# Mutational analysis of a minibinder against a Sordariales profilin

A site made of β-strands and small nonpolar side chains poses a double chemical problem. Its exposed backbone groups need hydrogen-bond partners at suitable distances and angles, while the neighbouring hydrocarbon needs to be shielded from water. The target here, a profilin from Sordariales, presents such a site to a 91-residue minibinder.

Target sequence: MAYAKSFSARYADEKTILDQLNKIFPMSTGVAIIYQRGRFICSTPRELTREESSAIKAAIKANHYDDDGL

Starting binder sequence: GKRIIRVTAKRLTPSEQREIARVLLGLEPGDITLDSPPRDNVDENGKERIETDFRRRDKETGEPQIIRFYQPLDPSELYSEIEIEPYPELQ

Predicted structure:
């Protein structure tokens, strides 16, 4: 079984998202990502929890922080 | 057009490949079927790979499409790629 979750690609890159997914599913098969229409769509072997989704969004935000020049 | 999907996993079964493609493309379970079983092949550079084909119909055009999974023959490699092409068959 596979589940879909998407994230805005505006301030994200594929590697940031994949690195987080690999922490959540280090031994899992079937973690995949595709870019489509300004979004990254991810396939996972189970539905991401709210906490896992928030962690991915936080990682995207942290990576974007360097561009904001804070 | 050709679309590249990156999969960070070891070897995938045809069932797993079908589910990944279905989910990423937003398809219903019956809309994608196995077209060809896994087979060994070589790419244009002579690198060995495993190919598995699925087919679907494009809902907008009605044309059949082939979804071809490429996996490295070497099981230590962690990336697979998916190629989605119009099926250039007889119609």
């Amino acid at each position: 079984m596979a589940y879909a979750k998407s994230f805005s690609a505006r301030y994200a890159d594929e590697k940031t998202i994949l690195d987080q997914l690999n922490k959540i599913f280090p031994m899992s098969t079937g973690v995949a990502i595709i870019y489509q229409r300004g979004r990254f769509i991810c396939s996972t072997p189970r539905e991401l929890t709210r906490e896992e989704s928030s962690a991915i969004k936080a990682a995207i935000k942290a990576n974007h922080y360097d561009d904001d020049g804070l | 057009g050709k679309r590249i999907i990156r999969v960070t996993a070891k070897r995938l079964t045809p069932s797993e490949q079908r589910e990944i493609a279905r989910v990423l493309l937003g398809l219903e379970p019956g809309d994608i079927t196995l077209d060809s079983p896994p087979r060994d092949n070589v790419d244009e550079n002579g690198k060995e790979r495993i190919e598995t084909d699925f087919r679907r119909r494009d809902k907008e055009t009605g044309e059949p499409q082939i979804i071809r999974f490429y996996q490295p023959l070497d099981p230590s490699e962690l990336y697979s790629e998916i190629e989605i092409e119009p099926y250039p068959e007889l119609q």

All structures, and all verdicts on whether a mutation strengthens, weakens or maintains binding, are computed rather than measured.

In the starting model, R6 and T8 on the binder's first strand form backbone hydrogen bonds with target I33 and V31, respectively. The binder's first helix lays I20, V23 and L24 against the adjoining surface. Each design is made from, and compared with, the best one so far, called the parent. Residues belong to the binder unless labelled as the target's.

## Design 1: V7M+R11Y+E19L+L24F

Strand residue V7 rests on target A32, and loop residue R11 has no stable contact. On the helix, E19 grazes target M1 and A2, while L24 lies against target A32, I34, C42 and S43.

The combination is predicted to be neutral, and the parent is kept. The variant cannot be placed reliably on the target, so it is unclear whether the mutations are individually tolerated or offset one another.

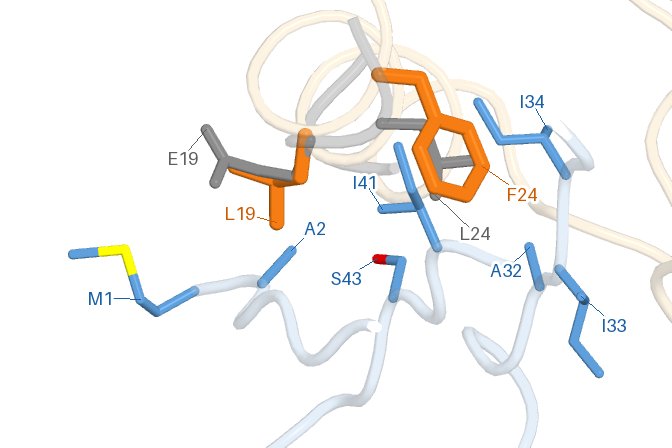
L24F and E19L near target M1, A2, A32, I34 and S43, with old side chains in gray, new ones in orange and target residues in blue. Each close-up shows one of several predicted models, with close polar atoms joined by dashes; the text goes by what most predictions agree on, which may be fewer bonds.

## Design 2: R3W+V7F+E16T+V23Q

On the strand, R3 hydrogen-bonds to target Q36 and V7 contacts target A32. On the helix, E16 brushes target T29 and V23 covers target A2 and A4.

This design ranks worse, and its contacts are uncertain. Placing a polar amide against two alanines may be costly, as may adding two aromatic rings to the pairing strand.

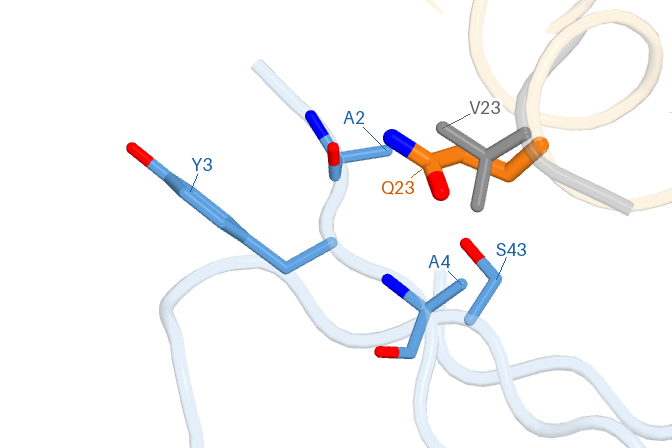
V23Q, superimposed on the parent's pose, beside target A2, Y3, A4 and S43.

## Design 3: R3M+E16I+R22K+Y79W

R3 supplies the hydrogen bond to target Q36. Helix residues E16 and R22, and Y79 on the sixth strand, only just reach target T29, A2 and L18, respectively.

The result is a poorer predicted binder with no dependable pose. Methionine cannot reproduce the arginine side chain's hydrogen bond, but that is only one possible cause.

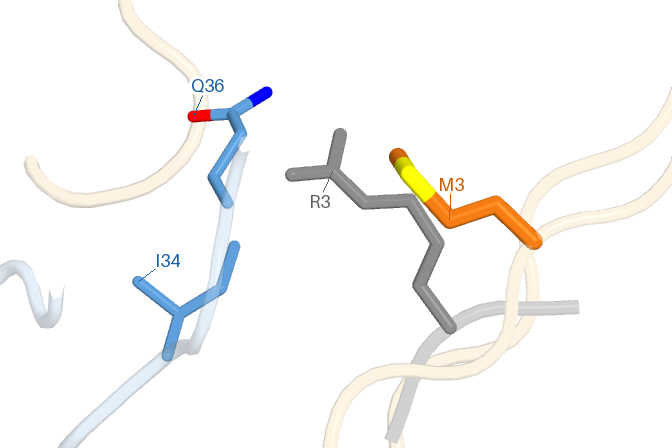
R3M with target I34 and Q36.

## Design 4: R6L+A9G+E16A+I20G

R6 pairs with target I33 through the backbone, and helix residue I20 sits on target G30. Loop residue A9 and helix residue E16 make marginal contact with target G30 and T29, respectively.

Together the mutations are predicted to be deleterious. The binding geometry is unresolved, but glycine at position 20 plausibly removes nonpolar contact and destabilizes the helix.

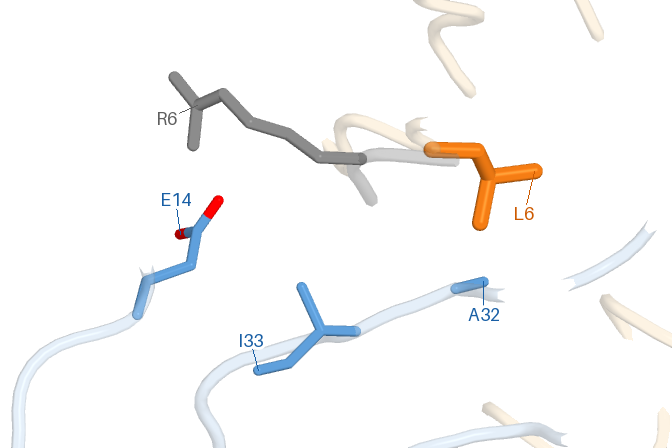
R6L, overlaid on the parent's pose, with target E14, A32 and I33.

## Design 5: V23W+L24W

These adjacent helix residues share the nonpolar surface, V23 covering target A2 and A4, and L24 covering target A32, I34, C42 and S43.

The modelled interface deteriorates, and no trustworthy pose emerges. Two neighbouring indole rings may be too bulky to let the helix lie against the target.

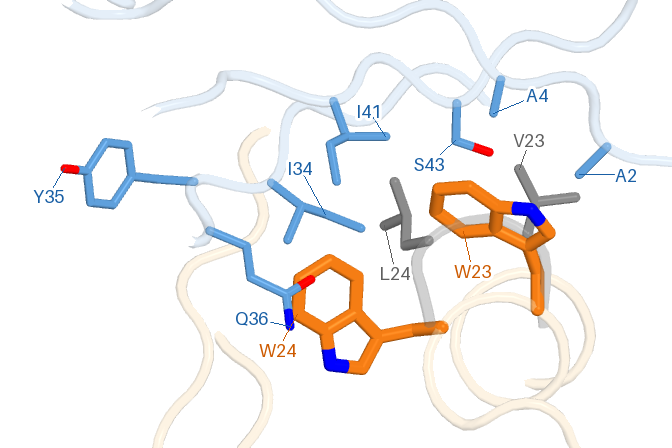
V23W and L24W facing target A2, A4, I34, Q36 and S43.

## Design 6: V7A+V23T

Both valines touch alanines: V7 meets target A32, and V23 meets target A2 and A4.

The design ranks worse, so the starting binder remains the parent. New contacts cannot be assigned. Alanine offers less hydrocarbon and threonine replaces a methyl with a hydroxyl, which suggests a loss of hydrophobic contact.

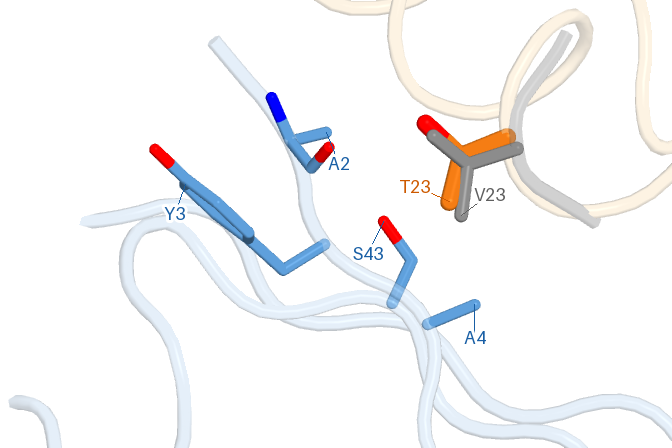
V23T beside target A2, Y3, A4 and S43.

## Design 7: K10V+L24A

K10, in the loop after the first strand, has no persistent partner. L24 presses against target A32, I34, C42 and S43.

The modelled interface improves greatly, and this design becomes the parent. The binder shifts on the target. A24 touches target I34 and hydrogen-bonds through its backbone to target Q36, while V10 grazes target M27 and S28. R6 now pairs with the backbone of target Y35, T8 gains a hydrogen bond to target E14, and R3 approaches the like-charged target R37. The contacts of I5 with target I34 and V7 with target A32 disappear, as does the backbone bond from T8 to target V31.

A smaller residue at position 24 may let the helix settle and the strand pair in a new register, although its effect is not separated from that of K10V.

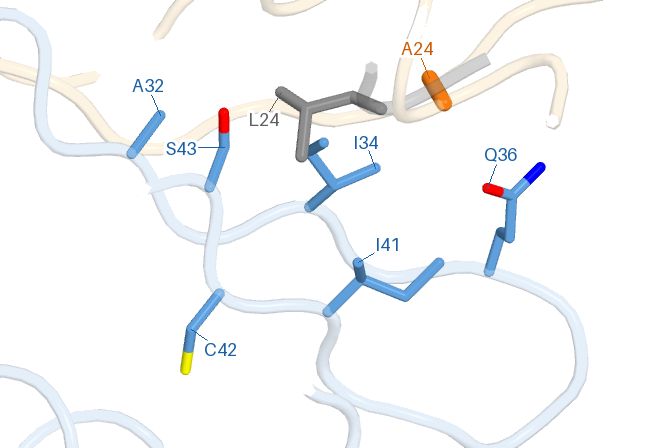
L24A among target A32, I34, Q36, C42 and S43.

## Design 8: A9T+R22Q

In the new parent, A9 rests on target A32 and R22 donates a hydrogen bond to the backbone of target A2.

This pair gives a far poorer predicted binder and is discarded. T9 keeps the contact with target A32 and bonds to the backbone of target V31, but Q22 has no lasting contact. E19 gains a bond to the backbone of target M1 while losing its packing against target A2, and L12 leaves target G30. The new hydrogen bonds apparently fail to compensate for these losses, and glutamine may be too short to replace arginine.

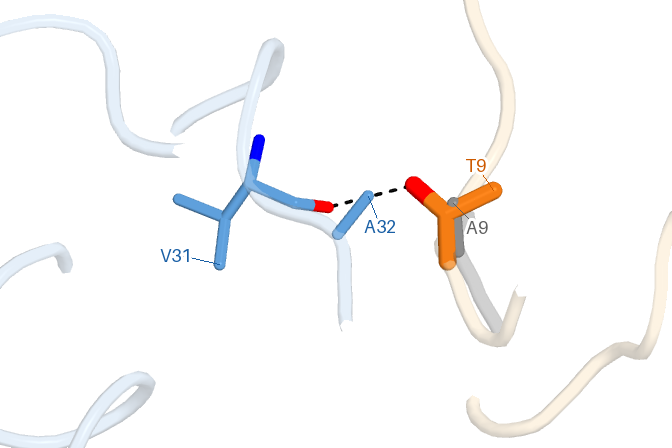
A9T next to target V31 and A32.

## Design 9: I20V+D31E

I20 now lies on target A32 and I34, whereas loop residue D31 has no regular contact.

The design ranks better, and both mutations are carried forward. V20 touches the same two residues, E31 remains unengaged, and E16 gains a hydrogen bond to the backbone of target G30. Trimming one carbon may seat the helix more closely, though a contribution from D31E cannot be excluded.

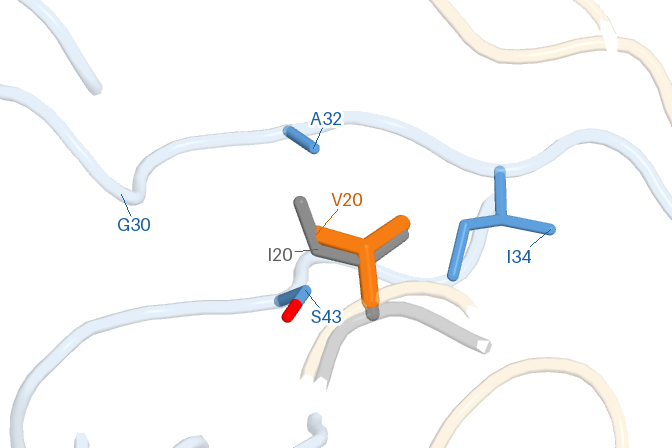
I20V with target G30, A32, I34 and S43.

## Design 10: E16Q+E51R+L78M+Q91N

E16 lies against target T29 and G30, hydrogen-bonding to the former and to the backbone of the latter. Loop residue L78 skims target L18. Neither E51, on the fourth strand, nor the terminal Q91 engages the target consistently.

The set is predicted to be beneficial and becomes the parent. Q16 stays on target G30 and bonds to the backbone of target S28, M78 makes fuller contact with target L18, and R51 and N91 find no stable partners. Unlike a carboxylate, an amide can donate to a backbone carbonyl, and flexible methionine reaches farther than leucine. Either could underlie the gain.

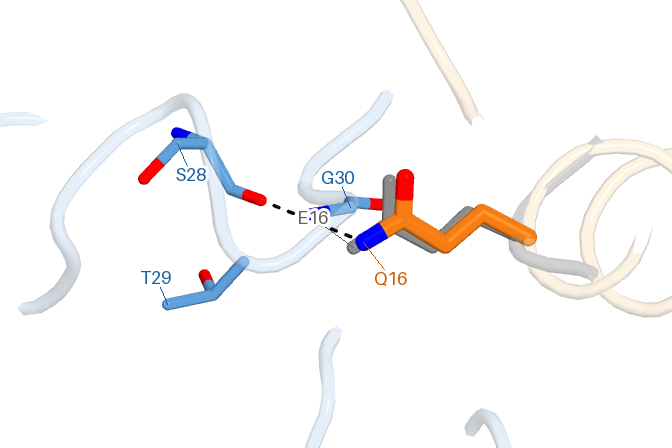
E16Q beside target S28, T29 and G30.

## Design 11: R6Q+V7A+Q16L+Y79F

R6 pairs with the backbone of target Y35, and Q16 engages target S28 and G30. V7 lightly touches target A32, I33 and I34, and Y79 brushes target E14.

The design ranks far worse and has no reliable pose. Leucine cannot make the side-chain hydrogen bond of Q16, a plausible cost, but the strand mutations may also contribute.

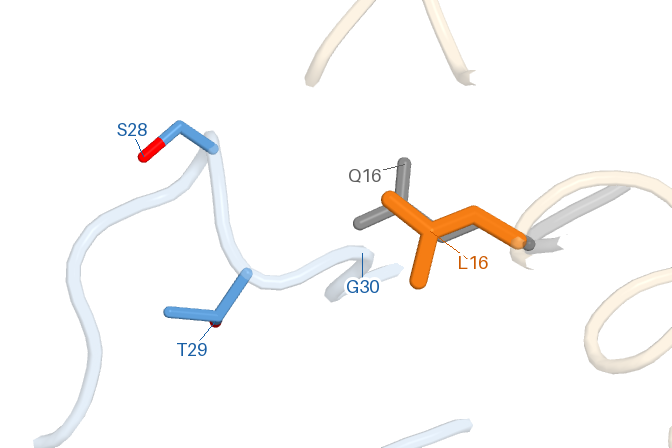
Q16L, superimposed on the parent's pose, near target S28, T29 and G30.

## Design 12: R6K+E19Y

R6 provides the backbone link to target Y35. E19 lies along target M1 and A2 and hydrogen-bonds to the latter's backbone.

The modelled interface deteriorates sharply. In a shifted pose, K6 loses regular contact and Y19 lies on target A2, A4 and S43. T8, V10 and R11 gain contacts with target L18, V31 and N22, respectively. However, Q16 and R22 lose their bonds to the target backbone, and V23 leaves target A2. The tyrosine ring may compete for the surface that V23 covers, although R6K could also disturb the pose.

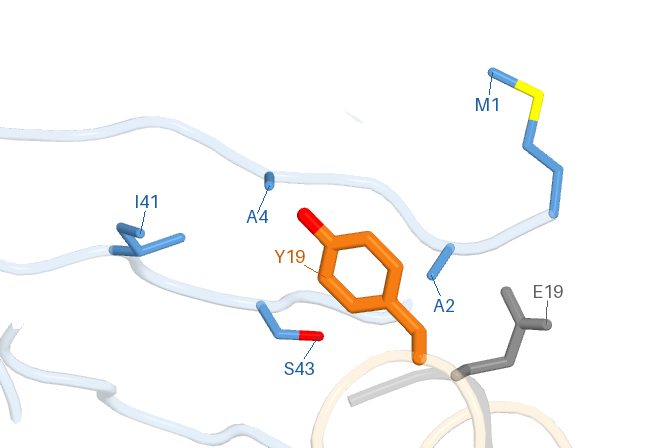
E19Y with target M1, A2, A4, I41 and S43.

## Design 13: R3L+R6H+V20A+A24H

R3 sits near target R37, and R6 pairs with target Y35. V20 covers target A32 and I34, while A24 touches target I34 and bonds to target Q36.

These mutations are predicted to be strongly deleterious. L3 has no stable contact, H6 lacks the backbone pairing, and A20 only grazes target A32 and S43. H24 contacts target I34 and hydrogen-bonds to target Q36. I5 and V7 move onto target I34, which V23 gives up for target A4. Weaker strand pairing and altered helix packing probably outweigh any relief of charge repulsion.

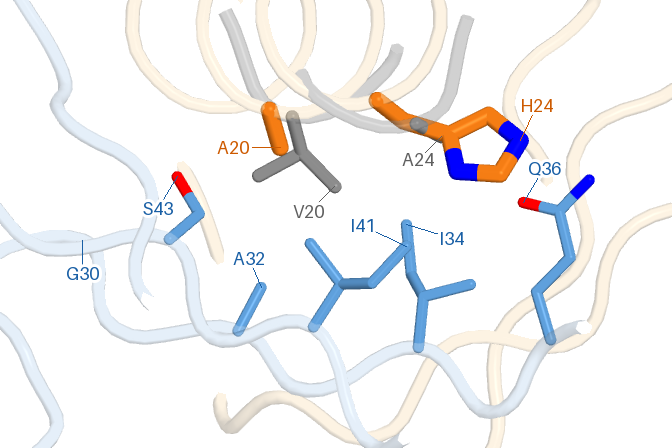
A24H and V20A facing target A32, I34, Q36 and S43.

## Design 14: P14V+L73K

Neither P14, early in the first helix, nor loop residue L73 makes sustained contact with the target.

The ranking is essentially unchanged, and the parent stays. V14 and K73 are likewise unengaged, consistent with both positions lying outside the interface.

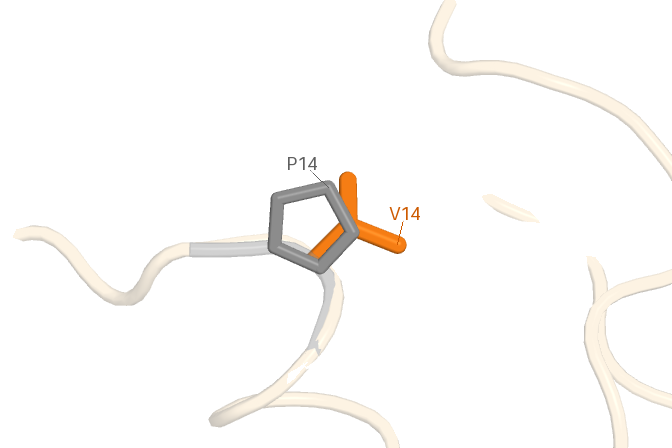
P14V, with no target residue near enough to be drawn.

## Design 15: P29V+M78W

Both residues lie in loops, P29 against target M1 and M78 against target L18.

The pair is predicted to be neutral and is not retained. V29 keeps the contact with target M1, W78 spans target L18 and M27, and V23 additionally reaches target S43. These loop positions seem to accept different nonpolar shapes, but the contacts do not explain why the extra coverage brings no gain.

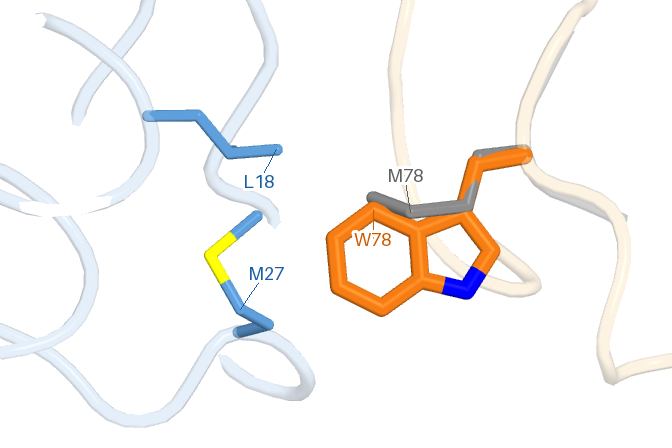
M78W beside target L18 and M27.

## Design 16: Q16F+E19K

Both helix residues hydrogen-bond to the target backbone, Q16 at target S28 and E19 at target A2.

The variant is a far poorer predicted binder, and its placement is uncertain. Phenylalanine lacks the amide and lysine cannot accept a hydrogen bond as glutamate does, so both polar anchors are probably lost.

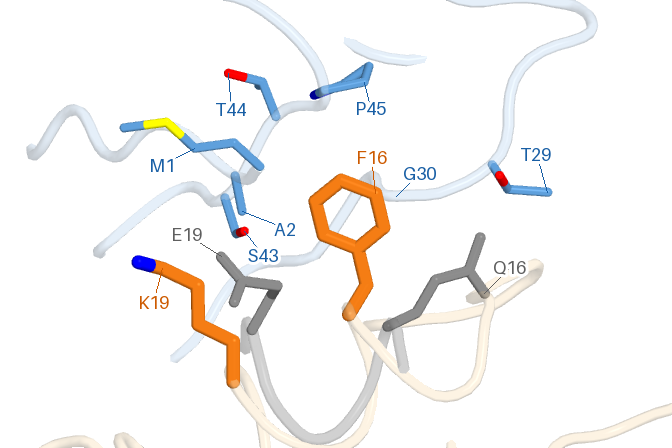
Q16F and E19K near target M1, A2, T29, G30 and S43.

## The best design: K10V+E16Q+I20V+L24A+D31E+E51R+L78M+Q91N

Design 10 is the best overall. It ranks far better than the starting binder, and its interface is predicted with confidence.

Final sequence: GKRIIRVTAVRLTPSQQREVARVALGLEPGEITLDSPPRDNVDENGKERIRTDFRRRDKETGEPQIIRFYQPLDPSEMYSEIEIEPYPELN

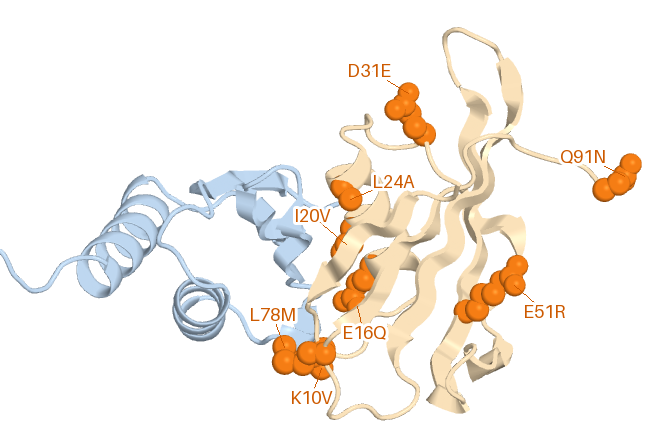
The whole final complex, with the target in pale blue, the binder in pale orange and side chains that differ from the start as orange spheres.

Because every design combines mutations, preferences at single positions are inferences. The predictions favor a binder strand that pairs with the target's backbone, R6 with target Y35 and T8 with target I33, while T8 also hydrogen-bonds to target E14. Every design replacing R6 ranks worse, although a backbone bond does not explain a need for arginine.

On the helix, the predictions favor compact nonpolar side chains, V20, V23 and A24, over target A2, A32 and I34. Polar residues beside them hold the target's backbone: an amide at position 16 for target S28, and E19 and R22 for target A2. Nonpolar loop residues complete the rim, with A9, V10, L12, P29 and M78 on target A32, M27, G30, M1 and L18, respectively.

The models argue against bulky or polar residues at position 23, shrinking position 20 below valine, restoring bulk at position 24, and replacing the hydrogen-bonding side chains at positions 16, 19 and 22 with ones that cannot bond to the target's backbone.